# Reshaping a nanobody against a putative Holliday junction resolvase

A tryptophan sits among leucines and charged residues on a helix near the C-terminus of the target, a putative Holliday junction resolvase.

Target sequence: MIPPEYAYDILAIDPGTDTLGASLLRLDVRVEDIELLYAGTWHASRRYDPDGDIALGYGNRAARIQEHRRSLTTLLQEYQPQAVACETPFIGRFKQSGMALSELFSAIQTTVIDFDPTVSFLGVDNRSAKRAVGIMTSRVGKDDVRQKVLNLMNITPRNGVVLANLDEHAIDSIAVGYFAAELLFEEWRILDDHRNGKVGTKRR

Starting nanobody: QLQLVESGGGLVQAGGSMRLSCAASGSVSLDTMGWHRQAPGKQRELVAAIFLGLTSYDDSVKGRFTISRDNTKNTVYLQMNSLKVEDTAVYYCARTELFGREPDYWGQGTQVTVSS

Predicted structure:
Amino acid sequence: MIPPEYAYDILAIDPGTDTLGASLLRLDVRVEDIELLYAGTWHASRRYDPDGDIALGYGNRAARIQEHRRSLTTLLQEYQPQAVACETPFIGRFKQSGMALSELFSAIQTTVIDFDPTVSFLGVDNRSAKRAVGIMTSRVGKDDVRQKVLNLMNITPRNGVVLANLDEHAIDSIAVGYFAAELLFEEWRILDDHRNGKVGTKRR
Amino acid sequence: QLQLVESGGGLVQAGGSMRLSCAASGSVSLDTMGWHRQAPGKQRELVAAIFLGLTSYDDSVKGRFTISRDNTKNTVYLQMNSLKVEDTAVYYCARTELFGREPDYWGQGTQVTVSS
Repeated sequence: MIPPEYAYDILAIDPGTDTLGASLLRLDVRVEDIELLYAGTWHASRRYDPDGDIALGYGNRAARIQEHRRSLTTLLQEYQPQAVACETPFIGRFKQSGMALSELFSAIQTTVIDFDPTVSFLGVDNRSAKRAVGIMTSRVGKDDVRQKVLNLMNITPRNGVVLANLDEHAIDSIAVGYFAAELLFEEWRILDDHRNGKVGTKRR
Repeated sequence: QLQLVESGGGLVQAGGSMRLSCAASGSVSLDTMGWHRQAPGKQRELVAAIFLGLTSYDDSVKGRFTISRDNTKNTVYLQMNSLKVEDTAVYYCARTELFGREPDYWGQGTQVTVSS
């Protein structure tokens, strides 16, 4: 059990227009270990009401976004994380898809702010998440990310999480969370080196 | 260019409390923010730092000082309790960019004077 003063919880999100991949990583910042307390996928396309007021009045995309906000709120209430790491949208030649993901990203950020503005929010681009788990090329099959995540040495599933049973969306969220964890561990190492090394003359 | 503006310093009696604020001109939510202090004739020293909610403190202030941030206001705070005369210094807010080893932006400083 990680002592509370050394535990840092990151809720990681892989947002899609129809699905929301999510995972909860509990970091031990002193030993750089990670407990995976939750991982799963939420399906807005299966949960929203296409005949409901939002869908009829604002369209199916708005209804799916509201379902994602509800799912995220449930996870925030359940896990009370110190940070949310969310994959940033890629806006390429297919602008319609990029705009939908940008709307969802903004809605996710707003939901976090509404829940607790002291929760840190980190955008993570797809390439950074993949590189964090050891993928160094742009040619990546879905099973490549899975295999890299399965081979991570410092992540321990908890609460009945079985990595082999997760779909690609949950797996991708773990990569997002892993980037945030590595970023946090590295920054902590840098800060700790300054304190332990007794910072001398600097900044000229 | 990022600007950092400290406020909240002044004169306080030993045992008292004071809260410093550092307002940033832009988002610093992904940066390491720190409070440093420089007493007369001494080198500037790191007092407290915060990154994504993780905090670190110099041993001389642990349990007395608390660093915090409000990302909606781009503001970092230093709550100083049980102040001692040796806490007298100019306090500086500083930003260190992600993976940076040294601060690259500093505020102008705010004087804190603790009288016995």

All structures and effects on binding were computed, and none was measured. Residues are numbered sequentially along each chain, without an antibody scheme. Each design was made from, and compared with, the best so far, called the incumbent.

## Leu52Thr and Ser56Gln

Two changes put new polar side chains in CDR2. The starting nanobody had no reliable placement, so the contacts of its Leu52 and Ser56 were unknown. Computed binding went down. This design could not be placed either, leaving no structural explanation.

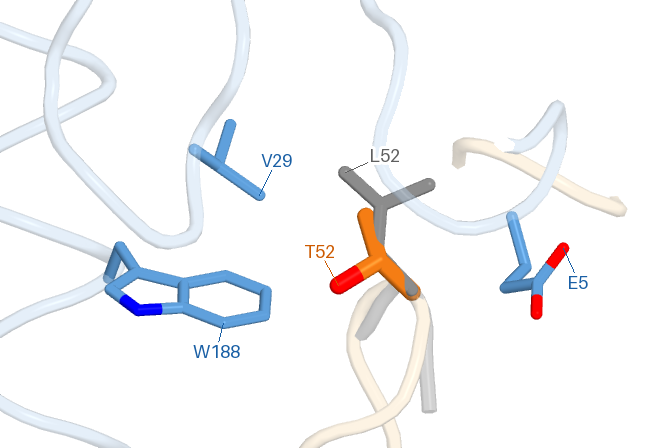
Leu52Thr near target Glu5, Val29 and Trp188, with the old binder laid onto the new pose (old side chain gray, new orange, target residues blue). Dashes in these pictures mark polar contacts in a single prediction; the description keeps to bonds found in a majority of the models.

## Leu98Ser

CDR3 Leu98, whose partners were also unknown, became a small, polar serine. The modelled interface deteriorated. With the pose still uncertain, the loss could not be traced to any contact.

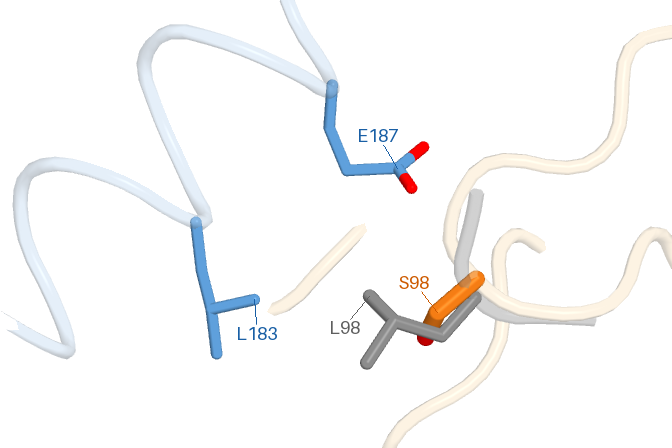
Leu98Ser beside target Leu183 and Glu187.

## Ser29Tyr

In CDR1, tyrosine replaced Ser29, which had no established contacts. Computed binding went up, and this design became the incumbent. A credible pose emerged, with Tyr29 lying against target strand residue Phe121 and hydrogen bonding to its backbone. Tyrosine probably suited the spot because it offers both a ring for packing and a hydroxyl with longer reach than serine's.

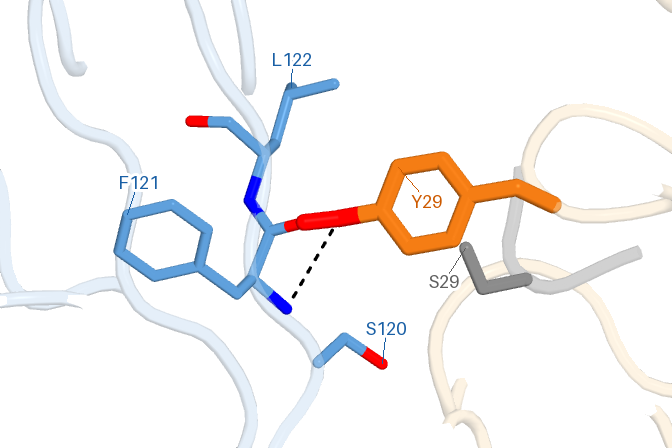
Ser29Tyr with target Ser120, Phe121 and Leu122.

## Phe51Tyr

This change added a hydroxyl to CDR2 Phe51, which rested on Leu183, Leu184 and Glu187 of the target helix. Computed binding fell sharply. The nanobody lost its defined placement, suggesting that this largely nonpolar patch had no room or hydrogen-bond partner for the hydroxyl.

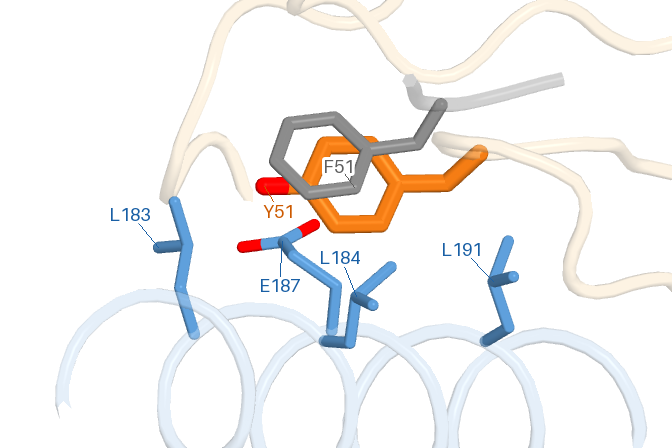
Phe51Tyr among target Leu183, Leu184, Glu187 and Leu191.

## Thr55Ile

CDR2 Thr55, which only grazed target Trp188, became isoleucine. Computed binding stayed about level, and the change was not kept. Isoleucine brushed the tryptophan just as lightly, so its added nonpolar surface apparently found little to cover.

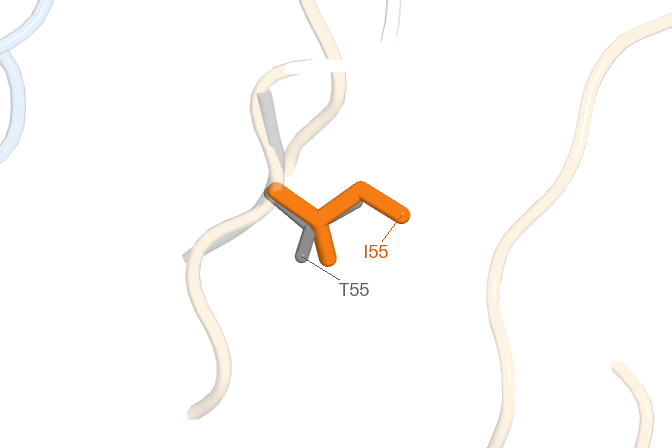
Thr55Ile, with no target residue close enough to draw.

## Leu98Ser and Arg101Tyr

In CDR3, serine replaced Leu98, which lay against target Leu183. Tyrosine replaced Arg101, which formed a salt bridge with target Asp193 and a backbone hydrogen bond to His194. The modelled interface deteriorated, and no dependable pose remained. Lost packing or the lost charge pair could have been responsible.

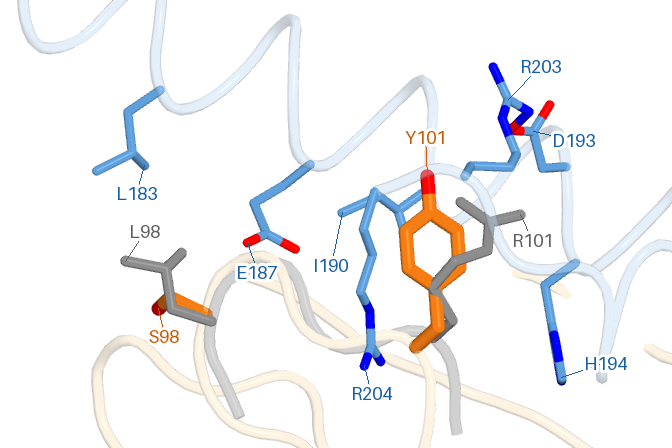
Arg101Tyr and Leu98Ser with target Leu183, Glu187, Ile190, Asp193, His194, Arg203 and Arg204.

## Ser56Phe and Phe99Gly

CDR2 Ser56, touching target Leu191, became phenylalanine. CDR3 Phe99, which contacted target Glu186 and Ile190 and hydrogen bonded through its backbone to Glu187, became glycine. The modelled interface improved greatly, and both changes were carried forward.

Phe56 spread across target Trp188, Leu191, Asp192 and Arg195, while Gly99 made no persistent contact. Elsewhere, binder Thr32 met target Glu187, binder Ala49 met Leu191, and the backbone of binder Tyr57 bonded to Arg195. The new ring plausibly covered a helix face that serine could not span, although this design alone could not divide the credit.

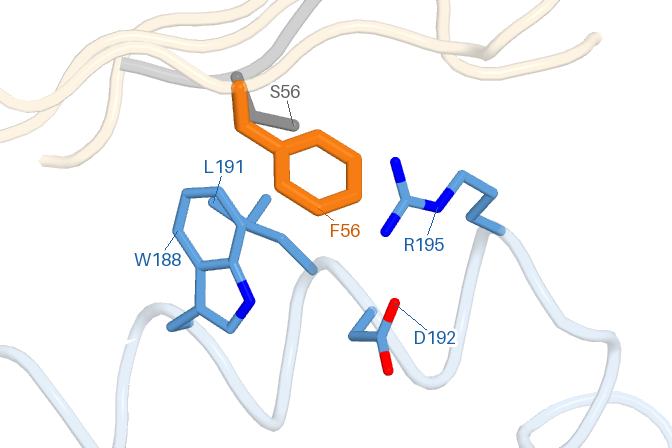
Ser56Phe with target Trp188, Leu191, Asp192 and Arg195.

## Leu52Asn and Phe56Met

Asparagine replaced binder Leu52, which touched target Ser120 and made backbone hydrogen bonds to Tyr8 and Ser120. Methionine replaced Phe56 on the patch around target Trp188. Computed binding went down steeply.

Asn52 touched and hydrogen bonded to Ser120 but lacked the bond to Tyr8. Met56 kept the ring's neighbours, while binder Asp59 lost its salt bridge to target Arg195. New contacts elsewhere, including binder Trp106 with target Thr201, did not compensate. Poorer strand bonding or methionine's flexibility may have mattered.

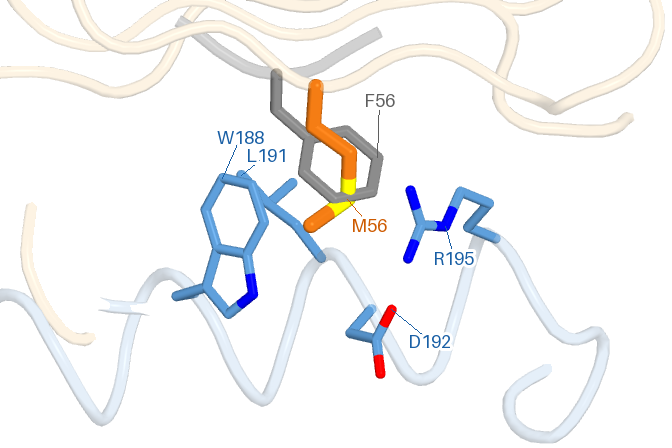
Phe56Met beside target Trp188, Leu191, Asp192 and Arg195.

## Leu52Asp and Phe56Glu

Acidic residues replaced both Leu52, beside target Tyr8 and Ser120, and Phe56, against the target helix. The modelled interface deteriorated badly, and the pose became uncertain. Burying carboxylates was probably costly, though their separate effects were unresolved.

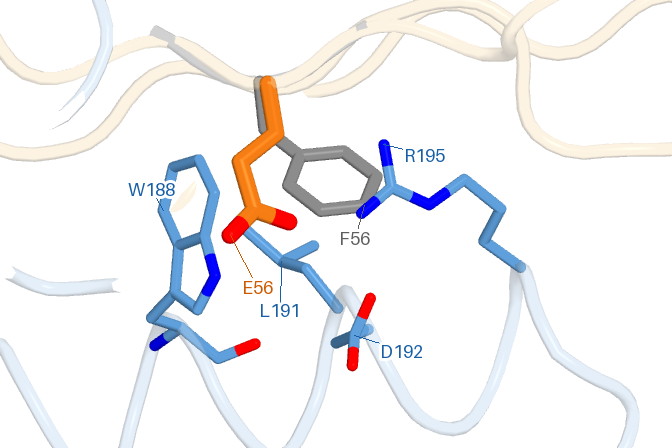
Phe56Glu laid onto the earlier design's pose, near target Trp188, Leu191, Asp192 and Arg195.

## Tyr29Ser and Phe56Ser

Two binder residues reverted to serine: Tyr29, bonded to the backbone of target Phe121, and Phe56, seated by target Trp188 and Leu191. Computed binding dropped far below the incumbent's. No trustworthy placement survived, perhaps because holds on strand and helix were weakened together.

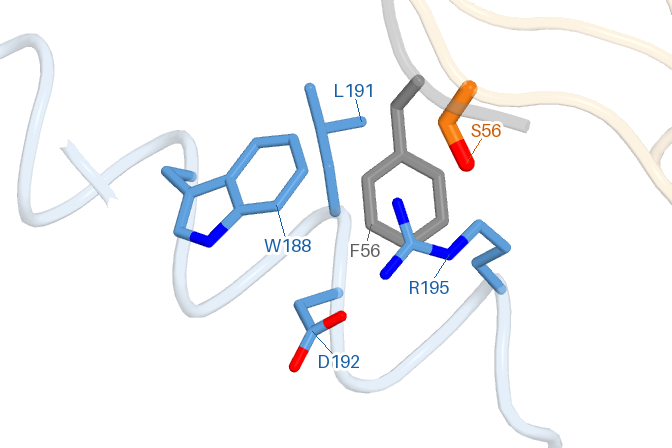
Phe56Ser near target Trp188, Leu191, Asp192 and Arg195.

## Phe56Glu

Here the only change was to glutamate at Phe56, whose ring covered target Trp188, Leu191, Asp192 and Arg195. A large fall in computed binding followed, and the pose was again unresolved. Glutamate therefore did damage without Leu52Asp. Its charge probably suited neither the nonpolar surface nor Asp192, despite the nearby arginine.

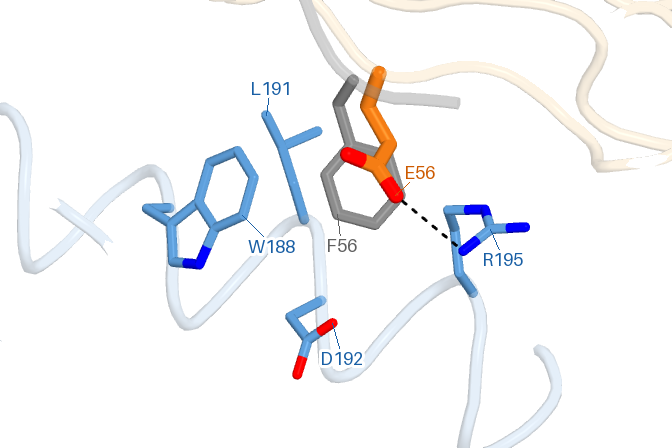
Phe56Glu with target Trp188, Leu191, Asp192 and Arg195.

## Leu52Tyr and Arg101Lys

Leu52, whose backbone bonded to target Tyr8 and Ser120, became tyrosine. Arg101, whose backbone bonded to target His194, became lysine. Computed binding went down.

Tyr52 reached target Ala83, Ser120, Phe121, Leu122, Ala180 and Leu184, and hydrogen bonded to the backbones of Val84 and Ala85. The bonds to Ser120 and Tyr8 passed to binder Gly53 and Thr55, while Lys101 traded the His194 bond for contact with target Ile190. These plentiful contacts did not explain the decline, though the shifted bonds hinted at a displaced loop.

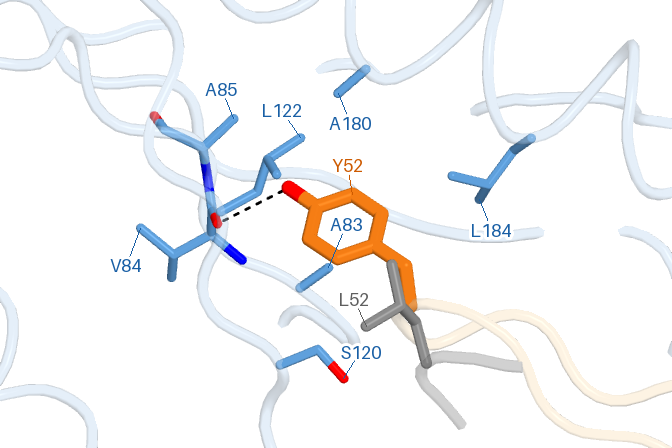
Leu52Tyr among target Ala83, Val84, Ala85, Ser120, Leu122, Ala180 and Leu184.

## Phe51Asn

A small amide replaced the Phe51 ring, which lay on target Leu183, Leu184 and Glu187. The modelled interface deteriorated severely. Asn51 merely skimmed Glu187, and despite some new contacts elsewhere, the backbone bonds from binder Leu52 to target Ser120 and binder Tyr57 to target Arg195 disappeared. Together with Phe51Tyr, this suggested that a wholly nonpolar ring helped seat CDR2.

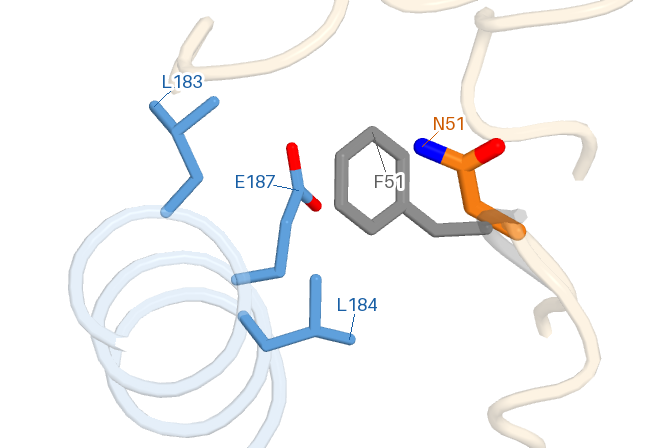
Phe51Asn beside target Leu183, Leu184 and Glu187.

## Arg101Gly

This change removed the side chain of Arg101, whose backbone bonded to target His194. Computed binding was essentially unchanged, and the incumbent stayed. Gly101 made only glancing contact with target Ile190 and His194. Binder Phe51 exchanged target Leu183 for Trp188 and Leu191, and binder Leu52 gained Leu184. Either arginine contributed little or this repacking offset its loss.

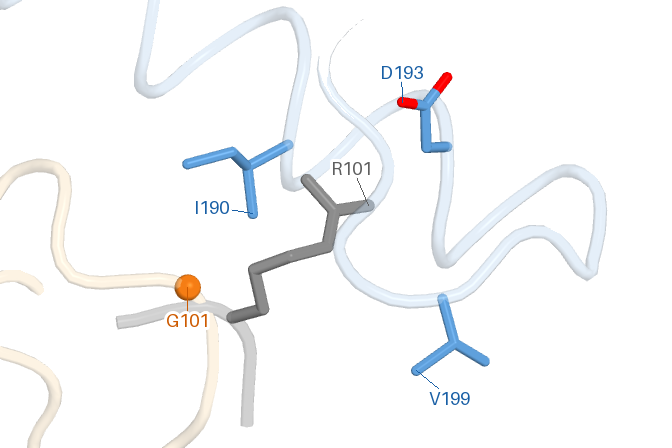
Arg101Gly near target Ile190, Asp193 and Val199.

## Glu97Lys and Leu98Ser

In CDR3, Glu97, which had no stable target contact, became lysine, and Leu98, resting on target Leu183, became serine. The modelled interface improved, and both changes entered the incumbent.

Lys97 lightly touched target Glu187, and Ser98 grazed Leu183 and Glu187. The backbone of binder Gly99 gained a bond to Glu187, while binder Thr32 shifted its packing from Glu187 to Leu191. Reversing a negative charge may have suited this acidic stretch of helix. However, Glu97Lys was never tried alone, and the earlier losses with Leu98Ser came in different backgrounds.

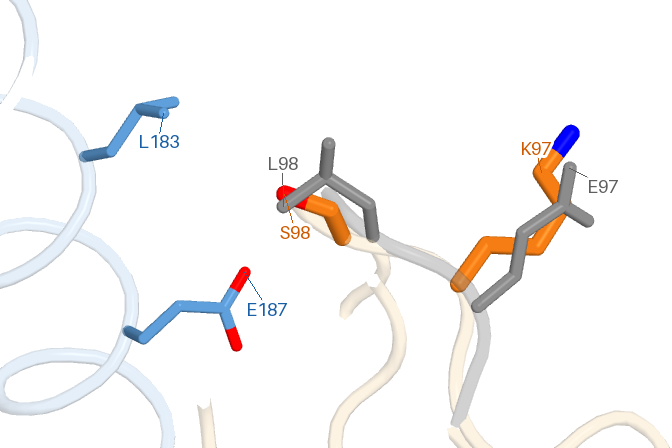
Leu98Ser and Glu97Lys with target Leu183 and Glu187.

## Phe56Gly and Ser98Ile

Glycine replaced Phe56 on the patch around target Trp188, and isoleucine replaced Ser98 at the edge of target Leu183 and Glu187. Computed binding plunged, and the nanobody could not be placed with confidence. Removal of the ring was the likelier cause, given the other designs at that position, but isoleucine's share was unknown.

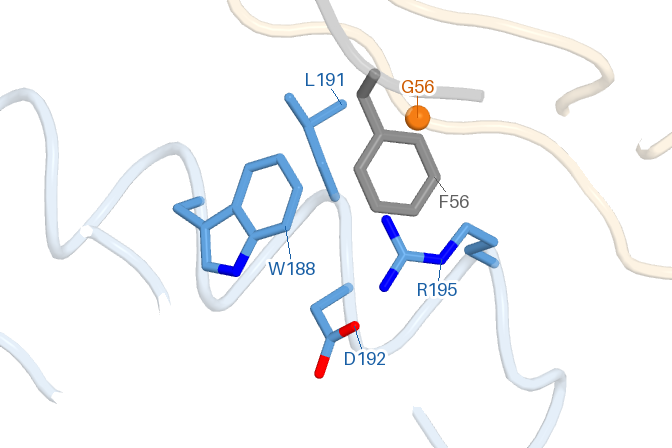
Phe56Gly near target Trp188, Leu191, Asp192 and Arg195.

## Phe56Ser

Phe56, spanning target Trp188, Leu191, Asp192 and Arg195, returned to serine with no accompanying change. Computed binding went down by a wide margin. Ser56 still touched Leu191 and hydrogen bonded to Arg195, but no longer reached Trp188 or Asp192, and binder Thr32 lost Leu191. This isolated the ring's value: a hydrogen bond apparently could not replace broad packing.

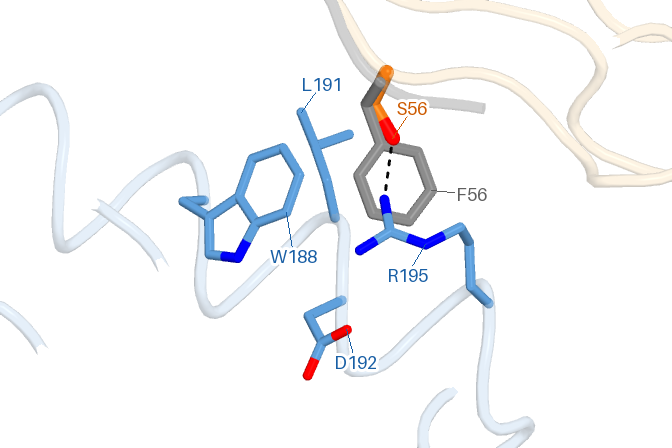
Phe56Ser beside target Trp188, Leu191, Asp192 and Arg195.

## Leu52Ile and Gly99Ala

Isoleucine replaced Leu52, which leaned on target Ser120 and bonded through its backbone to Tyr8 and Ser120. Alanine replaced Gly99, whose backbone bonded to target Glu187. The modelled interface deteriorated.

Ile52 kept the backbone bonds and moved its packing to target Leu184. Ala99 lost the Glu187 bond, and binder Thr32 lost target Leu191. The added methyl may have disturbed CDR3, although altered branching at position 52 could also have contributed.

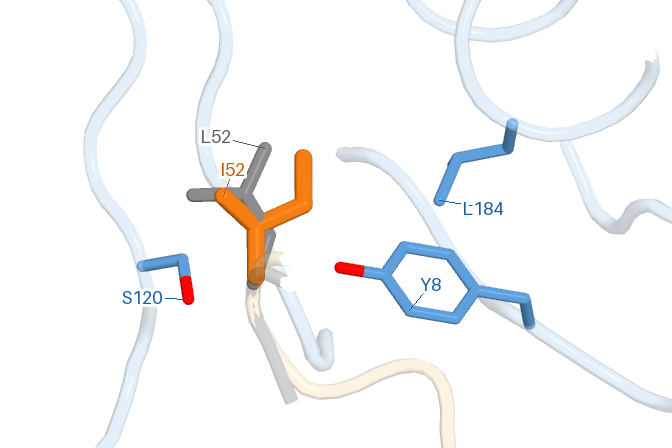
Leu52Ile with target Tyr8, Ser120 and Leu184.

## The final incumbent and what the target favored

The best design carried Ser29Tyr, Ser56Phe, Glu97Lys, Leu98Ser and Phe99Gly. Its computed binding was far above the starting nanobody's, and its interface was predicted with confidence.

Final sequence: QLQLVESGGGLVQAGGSMRLSCAASGSVYLDTMGWHRQAPGKQRELVAAIFLGLTFYDDSVKGRFTISRDNTKNTVYLQMNSLKVEDTAVYYCARTKSGGREPDYWGQGTQVTVSS

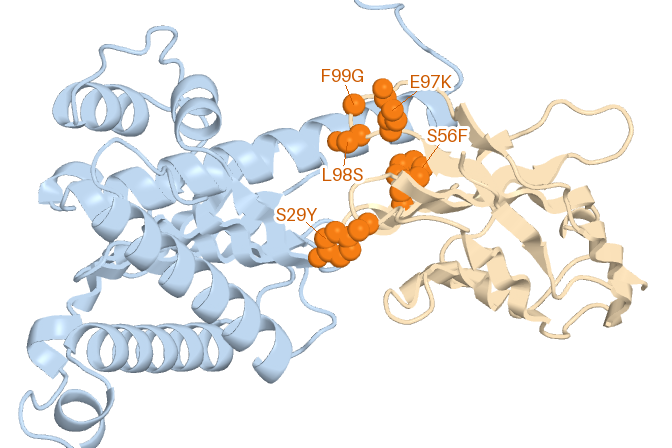
The whole final complex, with the target pale blue, the binder pale orange and side chains that differ from the start as orange spheres.

The predictions favored a nonpolar CDR2 surface against the target helix. Binder Phe51 covered Leu183 and Leu184, and binder Phe56 covered the face running from Trp188 to Arg195. Binder Leu54, never varied, touched target Tyr8, Val29, Leu184 and Trp188.

Around that core, they favored polar links: binder Tyr29 to the backbone of target Phe121, the backbone of binder Leu52 to target Tyr8 and Ser120, and binder Thr32 and Gly99 to target Glu187. No design replacing Leu52 helped, though each carried another change. Lys97 with Ser98 was preferred as a pair beside the acidic helix. Binder Asp59 and Arg101 formed salt bridges with target Arg195 and Asp193 respectively, but Asp59 was untested, and glycine did about as well as Arg101.

Above all, the predictions favored keeping phenylalanine at binder positions 51 and 56, avoiding polar groups at 51, even a single hydroxyl, and avoiding small or acidic side chains at 56.